Designing a minibinder against a Pontibacter STAS/SEC14 domain protein

The target is a STAS/SEC14 domain-containing protein from Pontibacter, and the sequence used here may represent just one of its domains.

Target sequence: MFVLKKDYATAEVDIKKSRLKLTWLRQPNEEEFKEAFSVSMETVRENELRFFLADNRVGINMDLALQRWAANFGTEISDKLKLERYARVIPPDAMQEVVSYKMFDYVTQHQASAELELKVFYRMDEAEKWLFENQKHANKPSRKYK

Starting binder, 66 residues: DDVSLEEFMRHYRRVMDDGDADLVRRFRREGFRIVSNRRVDPAERARRVYRLAKRLADEVLARRRQ

A model of the two together, with the target as the first chain:
């Protein structure tokens, strides 16, 4: 189900996989970035989603201030999130990788939970394999307690 | 040593905005080789990319001084 469907980005929920997929389709401006990211994170919170897949293969340039805004936004609601893994898929670009991992360091330093794992990939199939490697198409529901 | 994102971006922007086509191509090519070496952990890959960006940014400045 799409929770955002714009010319610059789509955000799609898969409840069965417990996954939010944010796909960038072109370079967004600041307002477009904030809208897509806010909708995505609110959807993760509301549905208690475990997995976030960010498809950045179009190669968006992210202003440092905007990247800090996104990290702070996620940190401010992190105690209300059940997110376990975040995968970002980028083109094979040295700047994109460095920026991604430095932002991951920032998020890790400022979040309440040490359970979130963040990773960069160049291929969607590898990102999906990693996101779901401990979750199979099993009948057992996820338990939050006990 | 740890690399600040602000320092990296300063060197990166200097190469990409002020460098000639040769320097931009060198950064992209050598940067790709660094990040493609998945045997090296992400922190060390980032440090190597930082050193590349700084080296090329210094070359931009040297060329502009005459």
């Amino acid at each position: 189900m799409f929770v955002l469907k714009k010319d610059y980005a789509t955000a799609e929920v898969d409840i069965k996989k417990s996954r939010l997929k944010l796909t960038w389709l072109r370079q967004p401006n600041e307002e477009e970035f904030k809208e897509a990211f806010s909708v995505s994170m609110e959807t993760v919170r509301e549905n208690e989603l475990r997995f976030f897949l960010a498809d950045n293969r179009v190669g968006i340039n992210m202003d440092l201030a905007l990247q800090r805004w996104a990290a702070n936004f996620g940190t401010e609601i992190s105690d209300k999130l059940k997110l376990e893994r975040y995968a970002r898929v980028i083109p094979p670009d040295a700047m994109q990788e460095v920026v991604s991992y430095k932002m991951f360091d920032y998020v890790t330093q400022h979040q309440a939970s040490a359970e979130l794992e963040l990773k960069v990939f160049y291929r969607m199939d590898e990102a999906e394999k990693w996101l779901f490697e401990n979750q199979k198409h099993a009948n057992k529901p996820s338990r939050k307690y006990k | 040593d740890d690399v600040s994102l602000e320092e990296f971006m300063r060197h990166y922007r200097r190469v990409m905005d002020d460098g000639d086509a040769d320097l931009v191509r060198r950064f992209r090519r050598e940067g790709f080789r660094i990040v493609s070496n998945r045997r090296v952990d992400p922190a060390e890959r980032a440090r190597r990319v930082y050193r590349l960006a700084k080296r090329l940014a210094d070359e931009v400045l040297a060329r502009r001084r005459q």

The site centres on a target helix bearing A94, M95, E97, V98, V99, Y101 and K102. Beside it lie L64 and R68 on another helix, and the loop residues P92, D93 and Y122. All structures and outcomes described here are computed predictions, and none comes from an experiment.

Each variant is made from, and compared with, the best design so far, called the reference. Mutations always refer to the binder, and the starting design is the initial reference.

Swap in F8Q and the binder is predicted to end up weaker. F8, on binder helix 1, lies against target M95 and V98. With glutamine there, no reliable bound structure emerges. A polar amide is probably a poor substitute for an aromatic ring on this nonpolar surface.

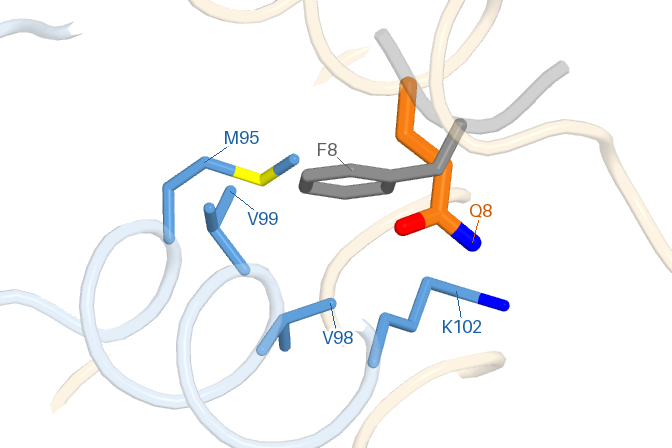
F8Q beside target M95, V98, V99 and K102, with the old side chain gray, the new one orange and target residues blue, as in all the close-ups. In every panel, a dashed line is a polar contact in that particular model; the text follows the consensus of the predictions, so the two can differ.

The binder bearing M9N/Y12V/P42F is expected to engage the target far less tightly than the reference does. In the reference, M9 and Y12 of helix 1 cover target L64 and M95 respectively, while P42 of helix 3 meets target Y101. The variant cannot be placed with confidence. Shortening both helix 1 side chains may expose nonpolar surface, but this comparison cannot apportion the blame.

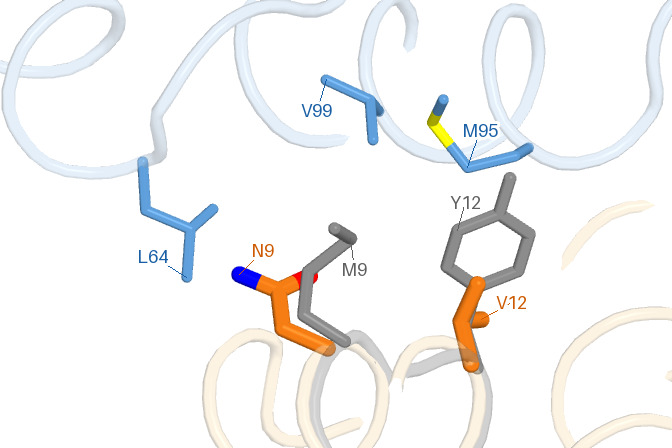
M9N and Y12V near target L64, M95 and V99, with the variant overlaid on the reference pose.

For Y12F/S36V/A46W, the prediction is a large setback. Binder Y12 originally contacts target M95, S36 on helix 2 only grazes target Y122, and A46 on helix 3 sits against target V98. The variant's binding mode is uncertain. Tryptophan could be too bulky for the space alanine occupies, although the other mutations may also contribute.

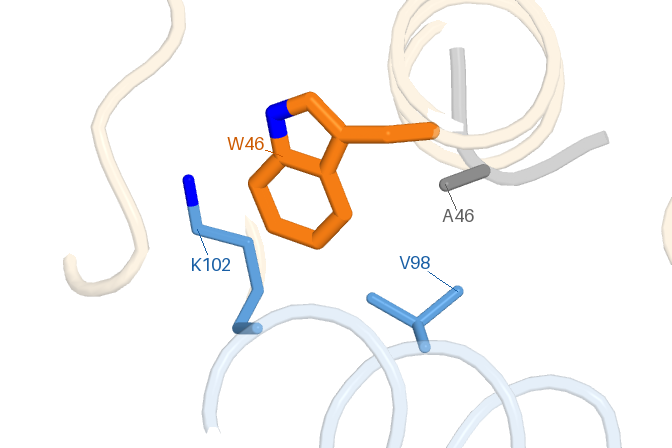
A46W near target V98 and K102.

The F27Y variant is predicted to bind more weakly than the reference. F27, on binder helix 2, rests against target A94, and the tyrosine version yields no dependable pose. Since only a hydroxyl is added, the likely difficulty is fitting a polar group into close, nonpolar surroundings.

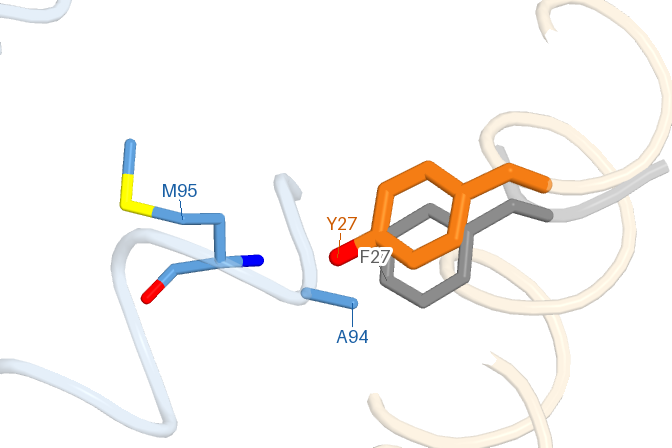
F27Y near target A94 and M95.

After M9N alone, the modelled interface is much less stable. Methionine reaches target L64, whereas the shorter, polar asparagine leaves the binder without a convincing placement. This mutation is sufficient for a large loss and could account for the M9N/Y12V/P42F result, though that does not show its companions to be harmless.

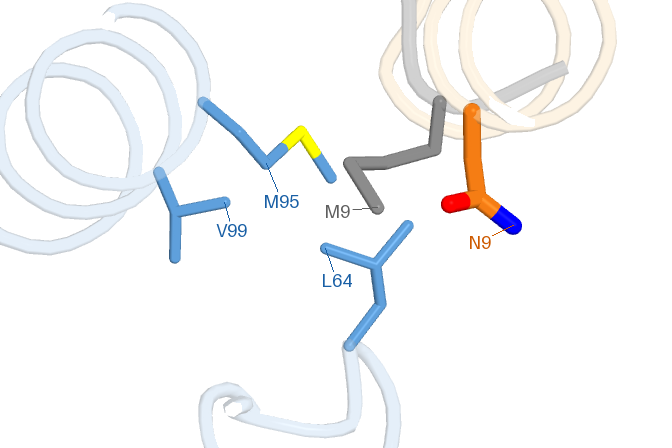
M9N near target L64, M95 and V99.

Swap in F32L and the prediction is a stronger binder. This helix 2 position touches target P92 both before and after, so the contacts alone do not explain the gain. Leucine may fit more comfortably against the loop while remaining hydrophobic. F32L is carried forward in the new reference.

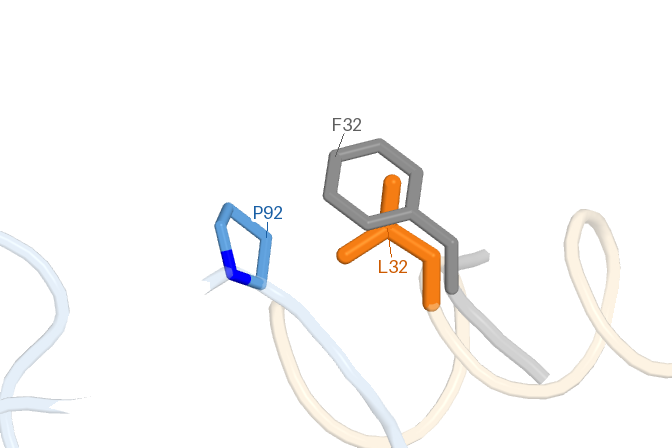
F32L beside target P92.

The binder bearing L5R/Y12L/L32R is computed to engage the target far less tightly than the reference does. L5, at the start of helix 1, nestles among target L64, V99 and K102, while binder Y12 and L32 meet target M95 and P92. No trustworthy complex is obtained for the variant. Arginine at position 5 would bring positive charge into a hydrophobic patch flanked by target R68 and K102, a plausible liability that cannot be separated from the other changes.

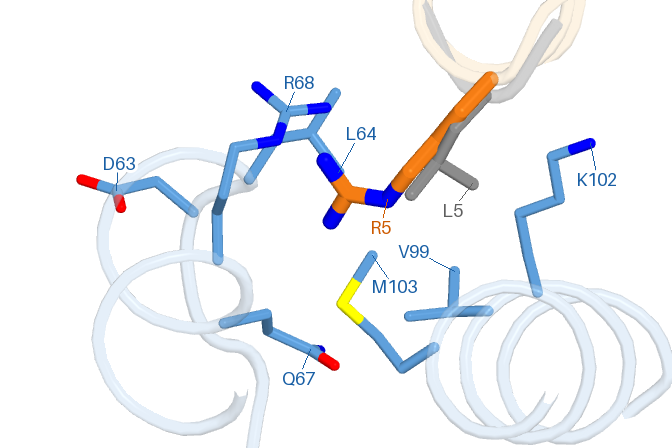
L5R among target L64, R68, V99, K102 and their neighbours, with the variant overlaid on the reference pose.

V24A/V35I/D41S amounts to a predicted improvement. Binder positions 24, in helix 2, and 41, in a loop, make no lasting contact with the target in either form. At position 35 in helix 2, isoleucine keeps valine's contacts with target A94 and E97 and also reaches D93, although binder R38 loses a hydrogen bond to the backbone of target V120. Fuller packing by I35 is a reasonable explanation, but the mutation is not tested alone. All three changes enter the reference.

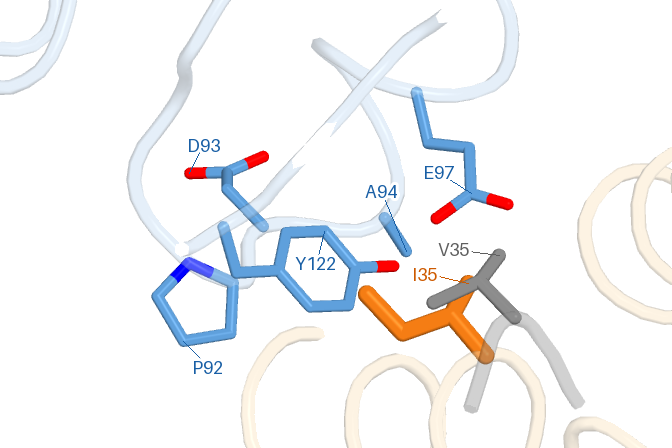
V35I among target P92, D93, A94, E97 and Y122.

The F8Q variant of this updated reference is expected to show weaker binding. This time there is a pose to inspect: glutamine still touches target V98 but loses the contact that phenylalanine makes with M95. Binder F27 shifts from target A94 to M95, apparently without compensating. Both tests of F8Q suggest that a large nonpolar side chain suits this spot.

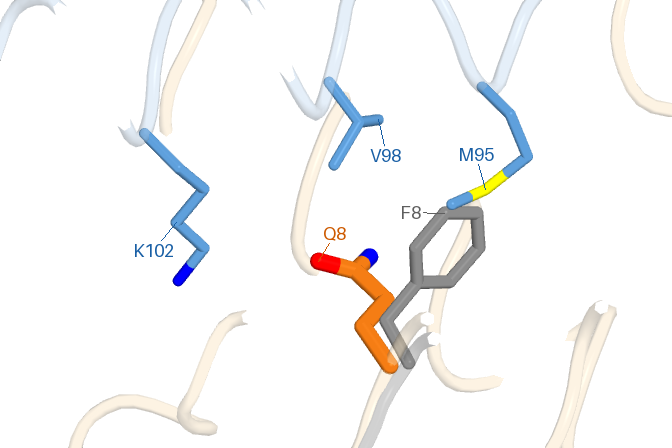
F8Q beside target M95, V98 and K102.

After I35F, the interface is predicted to be less stable. The ring keeps contact with target A94 and E97 and trades D93 for V98, while binder A46 gains contact with target Y101. However, binder R38 and R45 both lose their salt bridges to target E97. The bulkier side chain seems to rearrange the interface at the expense of these charge pairs.

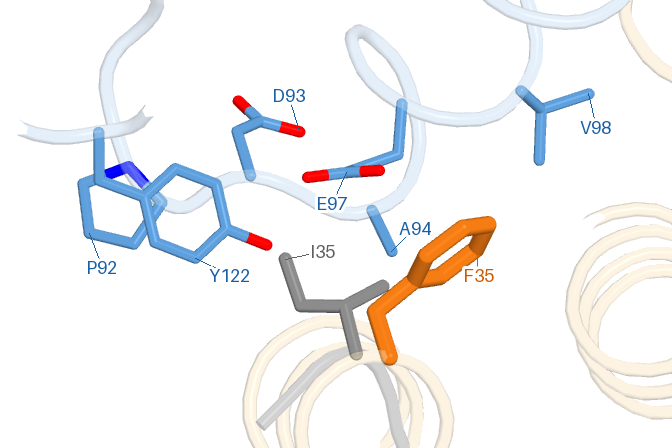
I35F among target D93, A94, E97, V98 and their neighbours.

Swap in L5Y and the binder is expected to end up weaker. Tyrosine retains target L64 and V99, reaches Q67 and forms a hydrogen bond to the backbone of M62. It gives up leucine's contact with target K102, and the salt bridge between binder E6 and target R68 disappears. The new hydrogen bond apparently does not repay these losses.

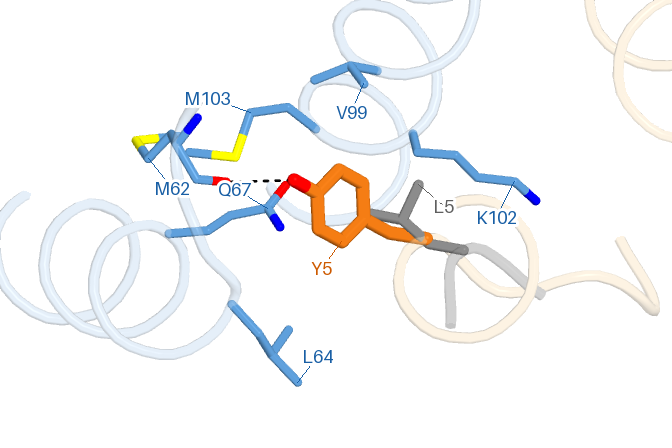
L5Y among target M62, L64, Q67, V99, K102 and M103.

The binder bearing L5I is predicted to engage the target about as tightly as the reference does. Isoleucine preserves leucine's contacts with target L64, V99 and K102 and adds M103. The patch seems to accept either aliphatic shape, and the added contact brings no clear advantage. The reference keeps L5.

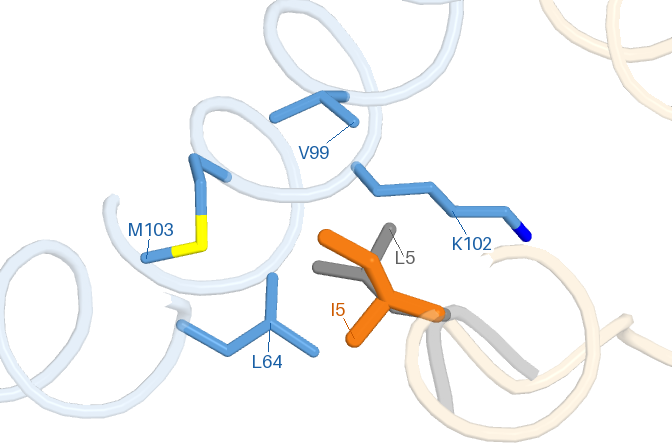
L5I among target L64, V99, K102 and M103.

For P42E, the computed result is an essentially neutral change. Glutamate lies against target Y101 as proline does, and elsewhere binder L5 picks up target M103. The start of helix 3 may be exposed enough for the carboxylate to stay in water while the side chain's carbons meet the ring. P42 is retained.

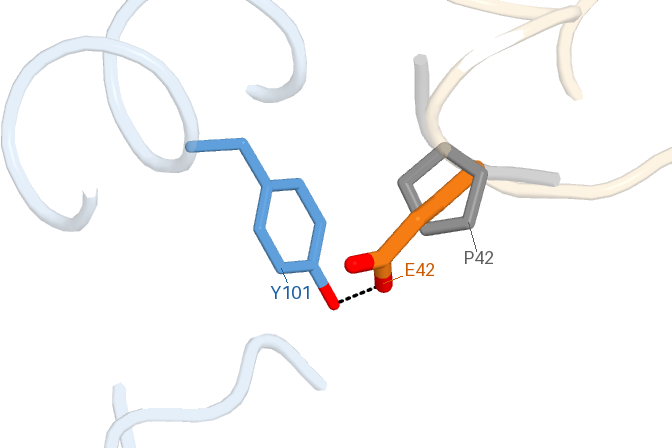
P42E beside target Y101.

The G31D variant is predicted to bind more weakly than the reference. G31, in helix 2, only brushes target A94. Aspartate packs against target D93 and A94 and forms hydrogen bonds to the backbone of A94 and M95, but it also brings its negative charge close to D93. Binder I34 and I35 gain contacts with target A94 and Y122 respectively, while the binder loses F27's contact with A94, L32's with P92 and R38's salt bridge to E97. Repulsion and displaced neighbours probably outweigh the gains.

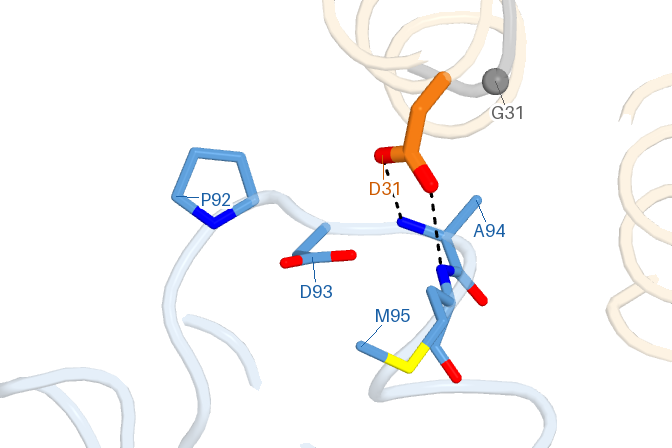
G31D near target P92, D93, A94 and M95.

After M9K, the modelled interface is far less stable. Lysine still touches target L64, as methionine does, and adds a hydrogen bond to the backbone of target M62, so lost contacts do not explain the result. Partly burying a charge may be costly here. Together with M9N, this suggests that position 9 needs hydrophobic character and that length alone is insufficient.

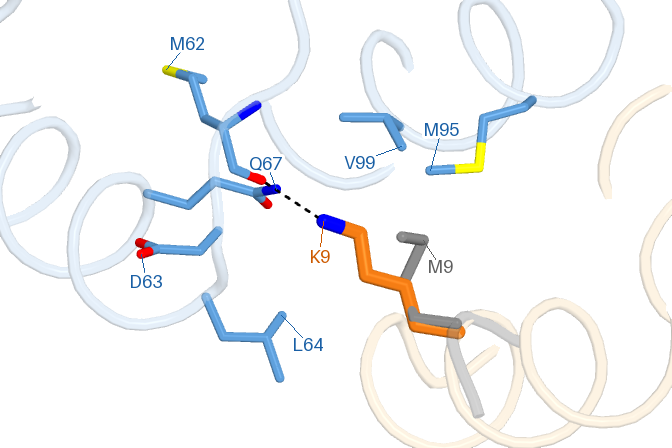
M9K near target M62, L64, M95, V99 and their neighbours.

Swap in F8R and the prediction is a much weaker binder. Phenylalanine's seat on target M95 and V98 gives way to an uncertain binding mode. Arginine is large, but its charged tip probably suits this surface even less than the neutral amide of glutamine does.

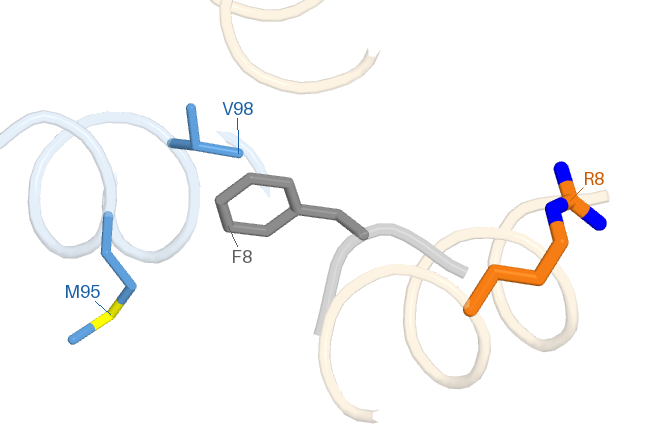
F8R near target M95 and V98, with the variant overlaid on the reference pose.

The binder bearing S4D is expected to engage the target more tightly than the reference does. Position 4 lies in the loop just before helix 1, and neither residue makes persistent contact with the target. Elsewhere, binder A46 gains contact with target Y101, and binder D2 approaches the like-charged target D105. These shifts do not clearly explain the gain. Aspartate can stabilize the start of a helix, though serine can too, so an indirect effect is only a conjecture. S4D is kept.

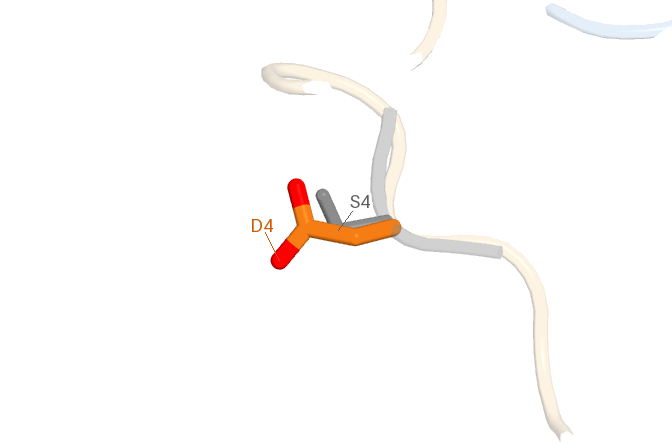
S4D, with no target residue close enough to be drawn.

The best design overall combines S4D/V24A/F32L/V35I/D41S. It has a confidently modelled interface and is predicted to bind far better than the starting design.

Final binder: DDVDLEEFMRHYRRVMDDGDADLARRFRREGLRIISNRRVSPAERARRVYRLAKRLADEVLARRRQ

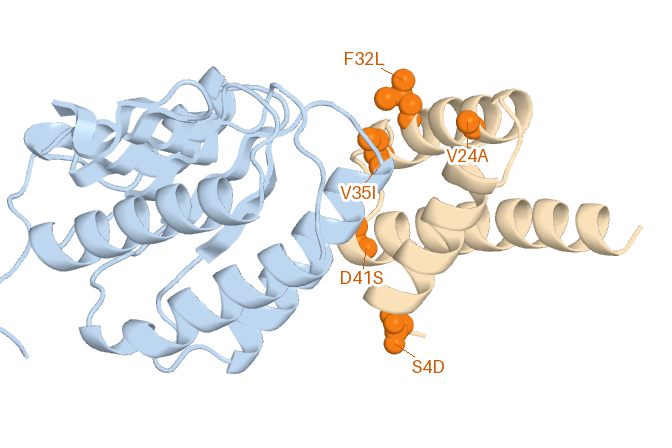
The final complex, with the target pale blue, the binder pale orange and side chains that differ from the start shown as orange spheres.

Against this target, the predictions favor a hydrophobic face on binder helix 1 covering target L64, M95, V98 and V99. That means leucine or isoleucine at position 5, phenylalanine at 8 and methionine at 9. Binder Y12 also covers target M95, but its requirements are less certain because it is never changed alone.

On helix 2, the predictions favor phenylalanine at 27 against target A94, glycine over aspartate at 31, and moderately sized aliphatic residues at 32 and 35. In the final model, I35 spans target P92, D93, A94, E97 and Y122, and L32 is no longer among the main contacts. On binder helix 3, P42 and A46 meet target Y101 and V49 meets target A94 and V98, with glutamate also tolerated at 42. Just before helix 1, aspartate is preferred to serine at 4.

Around this core, the best model pairs binder D2 with target K102, binder E6 with target R68, and binder R38 and R45 with target E97, while the backbone of binder V3 forms a hydrogen bond to target K102. The predictions disfavor polar or charged replacements at 8 and 9, a hydroxyl at 27, aromatic bulk at 5 or 35, and an acid at 31 beside target D93. They also give little reward to a new hydrogen bond that comes at the cost of nonpolar packing or an existing salt bridge.